Nanobody edits against a DUF3052 protein

The nanobody covers a largely acidic surface of a DUF3052 domain-containing protein from Actinomycetes, formed by loops and a short stretch of helix. All structures and binding outcomes here are computational estimates, and none has been measured.

Target sequence: MSATAGQAQSERSLAERLGFKASQVVQEIGYDDDCDEELRRSIEAVIGGELVDEDYEDVVDVVVLWWRDEDGDLVDGLVEARTSLADGGHIWLLTPKVGREGHVEPSDIGESAPTAGLSQTSSMSAAQDWSGTRLVAPKVRR

Starting nanobody: QVQLVESGGGLVQAEGSLRLSCLVSGDLFDKSSLGWYRQAPGKQREFVARIFSPRFTIYADSVRGRFTISKDNSKKTLYLQMGSLQPEDTAVYYCRLGKKDSYWGQGTQVTVSS

Modelled complex:
């Protein structure tokens, strides 16, 4: 017998596996009806607050960027995602998995991230239909 | 139930301007992205522009700098301001709400004469 997803306290939540922490300010960019609502709720539960949207203009600890191949130039999206990011912060780039509409090839992420001044530190399944790629600024002179 | 109704199309001379509107009935206007697509005769439907928020808009390369997407939440209306129109912009323009459970309008004809 398996626990119902998101119902039991016996497993780490989706957000905990992605490293979200209490009291972080997390900006969400690119939200649409194809996004994983369970992941969004998990993040809000862990950080103890709501996700802020694209219009938020103060410093954030993490940006969650939902990106599909048809959303345009990924470099432009990543540059936008960096705008309010704190020193030591990171971006979770969420892209549809292989076989889904809007799938983004890992090689395209690998080419776009350095152009936007970012390095990939990890990747993993973020949700059933979404891959996550963790990106940070490579120059740590702080 | 969600309905999308486009308007504002018509015949215009090259270098002219038009403003398209898409009235969205129902309560999904604020919960999903809105976008414009177009289909020219004999061609596949193609993406034109999408708006997630006033600060986050996406354009096809062919229209960047000439077209502006916007929305008015109080009127539940999506707009496409089209400037510097060329004959190649001739198409039926469709509005779309959402990506997974997409809703489409009936389309409005834009014809740009040379």
């Amino acid at each position: 017998m398996s626990a119902t997803a998101g119902q039991a306290q016996s497993e780490r939540s989706l957000a905990e596996r992605l490293g979200f922490k209490a009291s972080q300010v997390v900006q969400e960019i690119g939200y649409d009806d194809d996004c994983d609502e369970e992941l969004r709720r998990s993040i809000e539960a862990v950080i103890g607050g709501e996700l802020v949207d694209e219009d938020y203009e103060d410093v954030v600890d993490v940006v969650v960027l939902w990106w599909r191949d048809e959303d345009g130039d990924l470099v432009d999206g990543l540059v936008e995602a960096r705008t309010s990011l704190a020193d030591g912060g990171h971006i979770w780039l969420l892209t549809p998995k292989v076989g889904r509409e809007g799938h983004v090839e890992p090689s395209d992420i690998g080419e776009s991230a350095p152009t936007a001044g970012l390095s990939q530190t990890s990747s993993m399944s973020a949700a059933q239909d979404w891959s996550g790629t963790r990106l940070v600024a490579p120059k740590v002179r702080r | 139930q969600v309905q999308l109704v486009e308007s504002g199309g018509g015949l215009v001379q090259a270098e002219g301007s038009l403003r398209l509107s898409c009235l969205v009935s129902g309560d999904l206007f604020d919960k999903s992205s809105l976008g414009w697509y177009r289909q020219a005769p004999g061609k596949q439907r193609e993406f034109v522009a999408r708006i997630f928020s006033p600060r986050f808009t996406i354009y096809a390369d062919s229209v960047r700098g000439r077209f502006t997407i916007s929305k008015d939440n109080s009127k539940k209306t999506l707009y496409l301001q089209m400037g510097s129109l060329q004959p190649e912009d001739t198409a039926v323009y469709y509005c779309r709400l959402g990506k997974k459970d997409s809703y489409w309008g009936q389309g409005t004809q834009v014809t740009v004469s040379s």

Numbering runs sequentially along each chain, without an antibody scheme. Edits always refer to the binder, and each is made on the baseline, the best design so far.

1. What does Ser32→Arg do in CDR1? It is expected to help, and becomes the baseline. Serine only grazes target Asp32 and Asp33, whereas arginine lies against Asp33. A long, positive side chain plausibly suits this acidic loop.

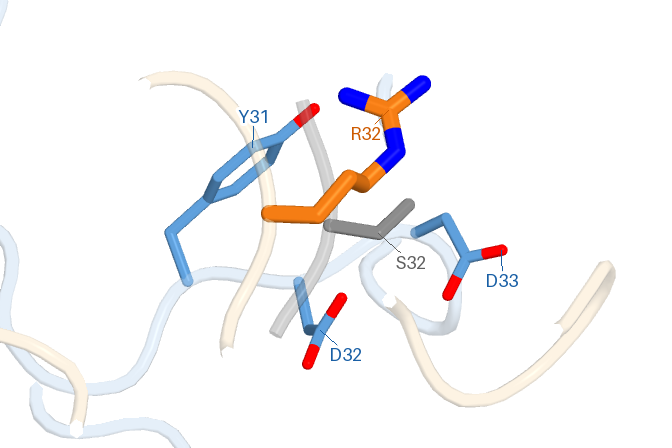
Ser32→Arg beside target Tyr31, Asp32 and Asp33, with the old side chain gray, the new one orange and target residues blue. Here and below, any dashes link polar atoms that lie close in one sampled model; the text goes by what most predictions agree on, which may be fewer bonds.

2. How does Pro54→Gly fare in CDR2? The modelled interface improves, and the edit stays. Proline hardly reaches target Asp55, while glycine makes a backbone hydrogen bond to target Glu54. Glycine's flexibility may let the loop adopt the shape this bond needs.

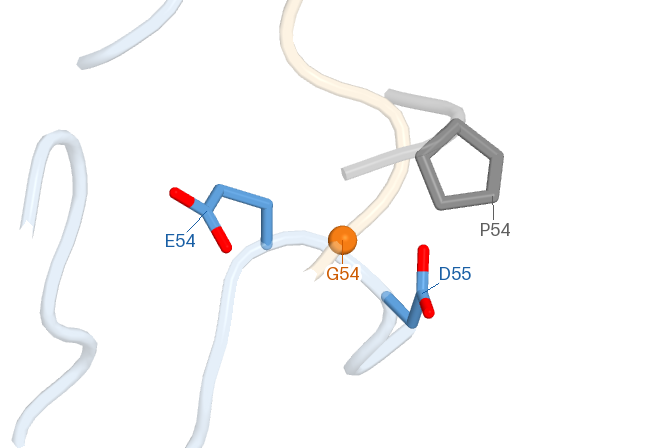
Pro54→Gly near target Glu54 and Asp55.

3. What comes of Lys100→Gly in CDR3? It is predicted to impair binding greatly, and is dropped. The backbone hydrogen bond to target Asp33 survives, but lysine's packing against Asp33 and Asp34 disappears. In this baseline, nothing seems to make up for that loss.

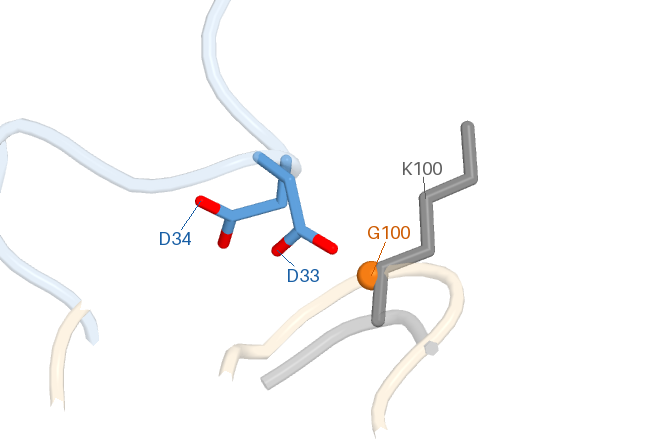
Lys100→Gly beside target Asp33 and Asp34.

4. What about Ser53→Asn + Phe56→Arg + Lys100→Tyr + Asp101→Lys, across CDR2 and CDR3? The set is expected to hurt badly, so the baseline stands. No reliable binding arrangement emerges. The replaced residues supply a hydrogen bond to target Glu54, aromatic packing around Trp67 and contacts with Asp33, but the blame cannot be assigned to any one edit.

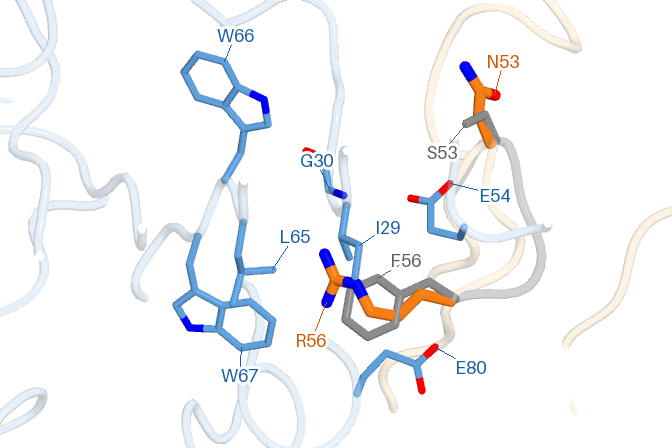
Phe56→Arg and Ser53→Asn overlaid on the earlier pose, near target Ile29, Glu54, Trp67 and Glu80.

5. What happens with Arg32→Leu + Ser33→Lys in CDR1? The modelled interface deteriorates, and neither edit is kept. Leucine touches target Asp32 and Asp33 but cannot form arginine's salt bridge to Asp33. Lysine trades serine's hydrogen bonds for salt bridges to target Asp32 and Asp71, while approaching the positive Arg68. Either the lost bridge or repulsion could be responsible.

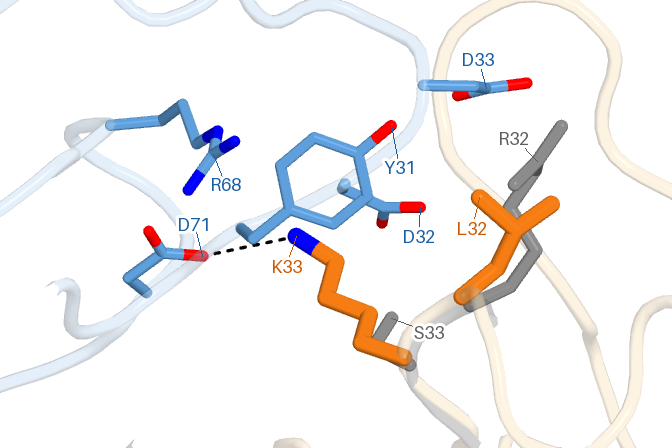
Arg32→Leu and Ser33→Lys among target Asp32, Asp33, Arg68 and Asp71.

6. Where does Asp101→Gly in CDR3 lead? It is predicted to impair binding, so aspartate remains. Glycine keeps the backbone hydrogen bond to target Asp33 and removes a nearby like charge, so local contacts do not explain the result. Losses elsewhere, including binder Arg64's salt bridge to target Asp76, may matter more.

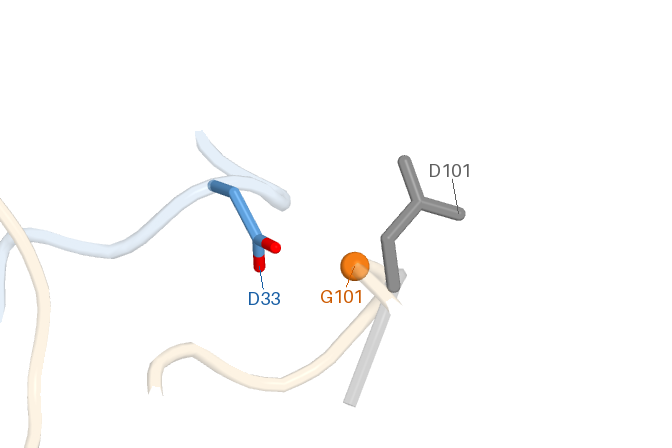
Asp101→Gly beside target Asp33.

7. How does Gly54→Lys play out in CDR2? This edit is expected to hurt and is set aside. The backbone hydrogen bond to target Glu54 goes, and lysine merely brushes Asp55, much as proline did. Loop shape appears to count for more here than complementary charge.

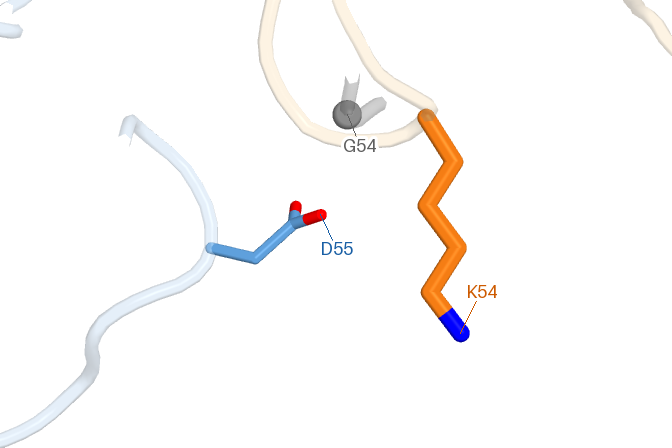
Gly54→Lys next to target Asp55.

8. What is the effect of Ile58→Tyr in CDR2? The modelled interface deteriorates sharply, and isoleucine stays. Isoleucine sits against target Trp67 and Asp71; tyrosine contacts Trp67 and Gly77 instead, while binder Phe56 loses its hold on Trp67. The larger ring may crowd out its neighbor.

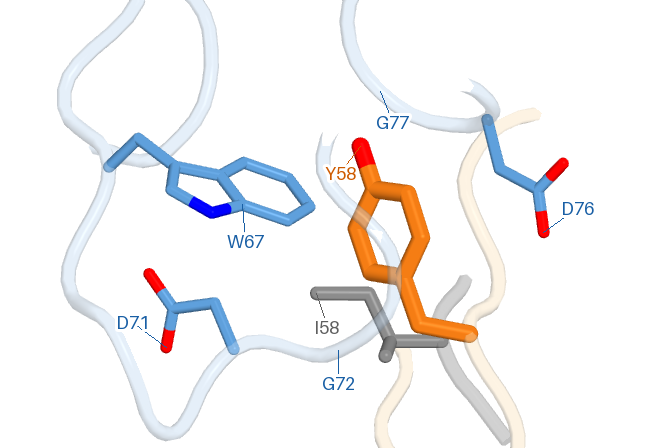
Ile58→Tyr among target Trp67, Asp71 and Gly77.

9. What does Ser33→Ala do in CDR1? Predicted binding is impaired, leaving the baseline unchanged. Alanine retains the backbone hydrogen bond to target Asp32 but loses the one from serine's hydroxyl. Its methyl group is probably too small to offer useful packing in exchange.

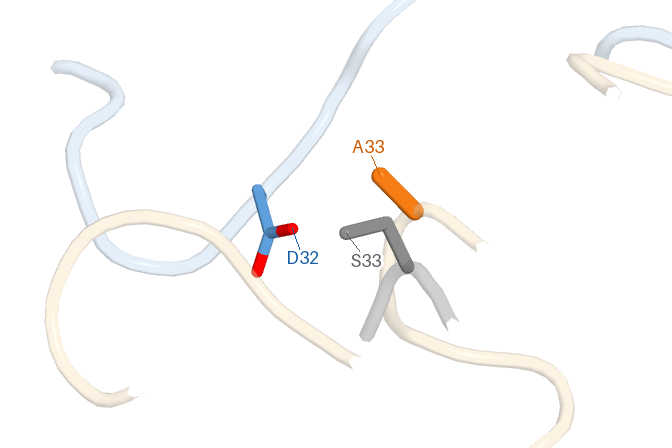
Ser33→Ala beside target Asp32.

10. How does the design respond to Gly98→Arg in CDR3? The edit is expected to hurt and is discarded. Glycine skims target Asp32 and Asp33, yet arginine finds no lasting partner. The binder shifts, and its Phe56 loses contact with target Trp67, suggesting that the added bulk disturbs the fit.

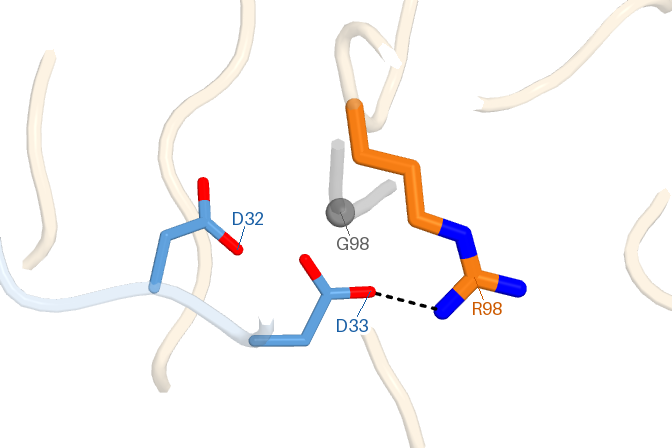
Gly98→Arg near target Asp32 and Asp33.

11. What follows from Arg55→Gly + Lys99→Tyr, in CDR2 and CDR3? The pair is predicted to improve binding and forms the new baseline. Glycine gives up arginine's contacts with target Asp55. Tyrosine replaces lysine's salt bridges to target Glu70 and Asp71 with a hydrogen bond to Asp71 and broader packing on Asp32, Asp34, Arg68 and Glu70. Binder Tyr37 and Arg96 also engage Glu70. A neutral ring may sit better than lysine beside target Arg68, though neither edit is tested alone.

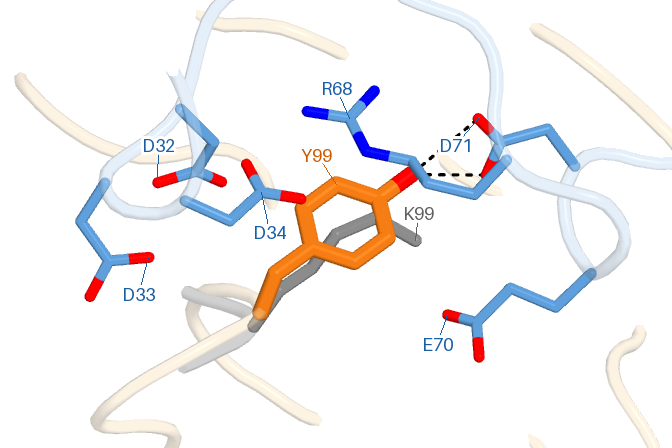
Lys99→Tyr among target Asp32, Asp34, Arg68, Glu70 and Asp71.

12. What about Phe56→Asp in CDR2? It is expected to hurt severely and is not adopted. Phenylalanine rests against target Ile29, Glu54, Trp67 and Glu80; with aspartate, the binder has no dependable placement. Swapping a hydrophobic ring for a negative charge near two glutamates likely removes an anchor and adds repulsion.

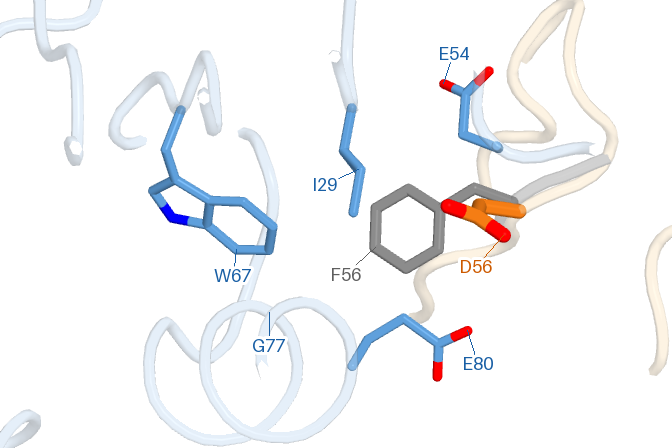
Phe56→Asp overlaid on the earlier pose, near target Ile29, Glu54, Trp67 and Glu80.

13. How does Ser33→Ile fare in CDR1? The modelled interface improves, and isoleucine joins the baseline. Like alanine, it keeps only the backbone hydrogen bond to target Asp32, but it also reaches Gly30. That packing may repay the lost hydroxyl. Binder Lys31 also gains a salt bridge to target Asp53.

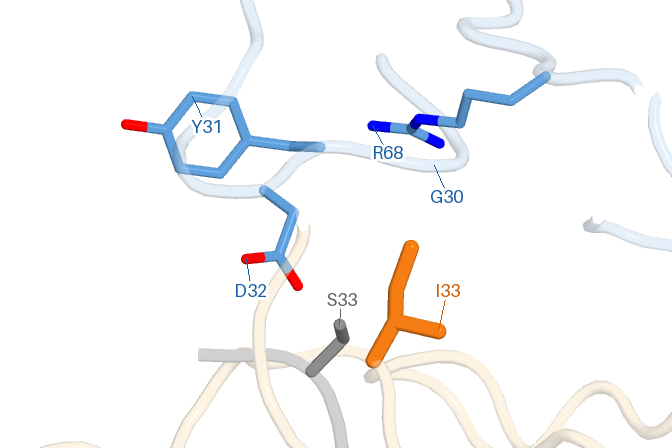
Ser33→Ile beside target Gly30, Tyr31, Asp32 and Arg68.

14. What comes of Lys100→Gly + Asp101→Gly in CDR3? Together they are predicted to impair binding heavily, and the baseline holds. Both backbones still hydrogen-bond to target Asp33, but lysine's packing on Asp33 and Asp34 is gone. The result agrees with the earlier single edits, and consecutive glycines may also loosen the loop.

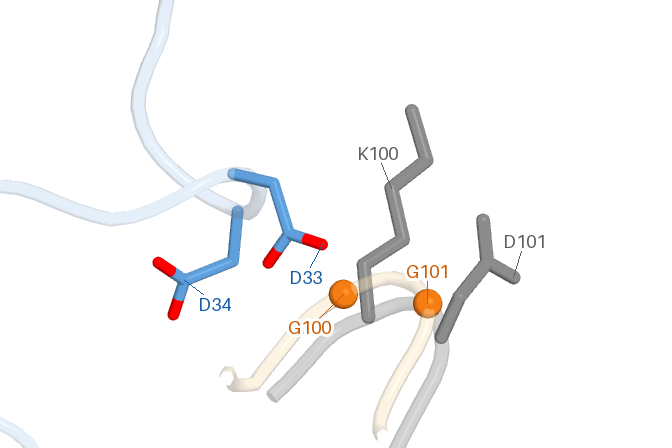
Lys100→Gly and Asp101→Gly beside target Asp33 and Asp34.

15. What happens with Leu28→Ile + Ser53→Ala + Ile58→Thr + Lys100→Gly, spanning all three CDRs? The combination is expected to help, and all four carry forward. Position 28 has no stable target contact either way, alanine loses serine's hydrogen bond to target Glu54, and glycine again forfeits lysine's packing. Threonine exchanges contact with target Trp67 for a hydrogen bond to the Asp71 backbone, while binder Tyr37 and Phe47 gain contacts with Glu70. These gains may offset the losses, but no single edit can take the credit.

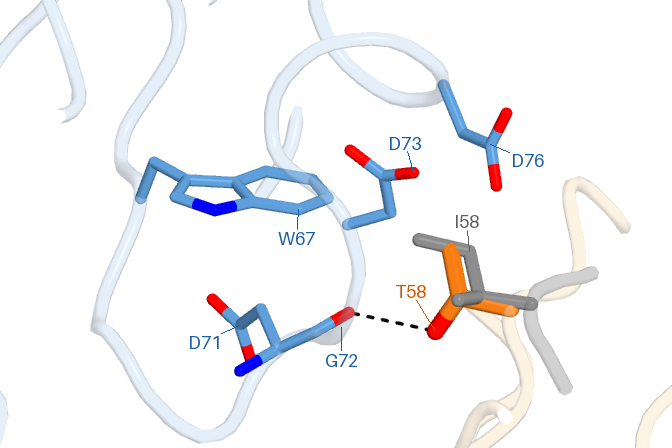
Ile58→Thr near target Trp67, Asp71, Gly72 and Asp73.

16. Where does Arg32→Ala + Gly98→Arg, in CDR1 and CDR3, lead? The modelled interface deteriorates drastically, and both edits are dropped. No trustworthy arrangement of the complex is found. Alanine cannot make arginine's salt bridges to target Asp32 and Asp33, and Gly98→Arg was already unfavorable alone, so both may contribute.

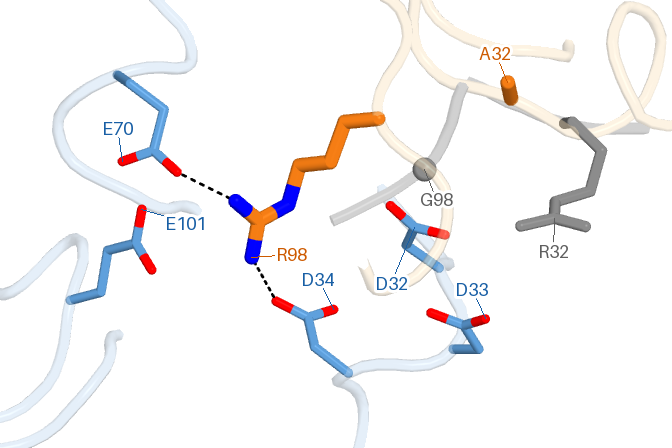
Arg32→Ala and Gly98→Arg near target Asp32, Asp33, Asp34 and Glu70.

Design 15 is the best overall, with a confidently modelled interface and predicted binding far better than the start. It carries Leu28→Ile + Ser32→Arg + Ser33→Ile + Ser53→Ala + Pro54→Gly + Arg55→Gly + Ile58→Thr + Lys99→Tyr + Lys100→Gly.

Final nanobody: QVQLVESGGGLVQAEGSLRLSCLVSGDIFDKRILGWYRQAPGKQREFVARIFAGGFTTYADSVRGRFTISKDNSKKTLYLQMGSLQPEDTAVYYCRLGYGDSYWGQGTQVTVSS

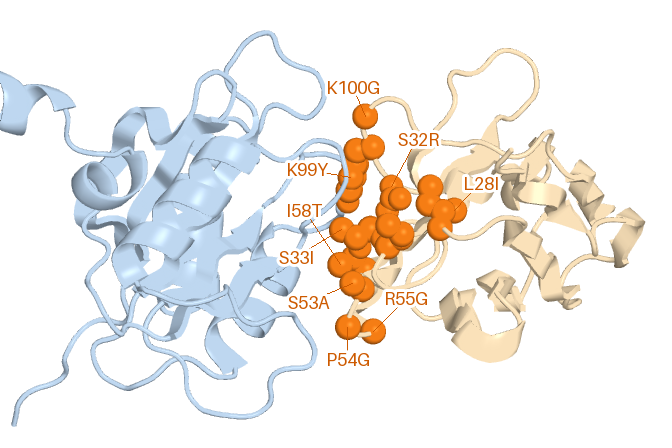
The final complex, with the target pale blue, the binder pale orange and side chains that differ from the start as orange spheres.

What does this target want from a binder? The predictions favor positive charge where it finds a partner: binder Arg32 at target Asp32 and Asp33, supported by unedited Lys31 at Asp53 and Asp55, Arg50 and Arg96 at Glu70, and Arg64 at Asp76. They also favor close packing, with binder Phe56 on target Trp67 and the nearby helix, Ile33 on Gly30, and, within a paired edit, Tyr99 beside Arg68. Glycine suits binder position 54, and the modest side chains of isoleucine or threonine appear to fit 58.

The predictions argue against aspartate at binder position 56, tyrosine at 58, alanine at 33 and glycine at 101. Lysine at 54 and arginine at 98 fare poorly despite the acidic surface. Removing binder Lys100 is tolerated only alongside the other edits of design 15, so a side chain's predicted value depends on the rest of the interface.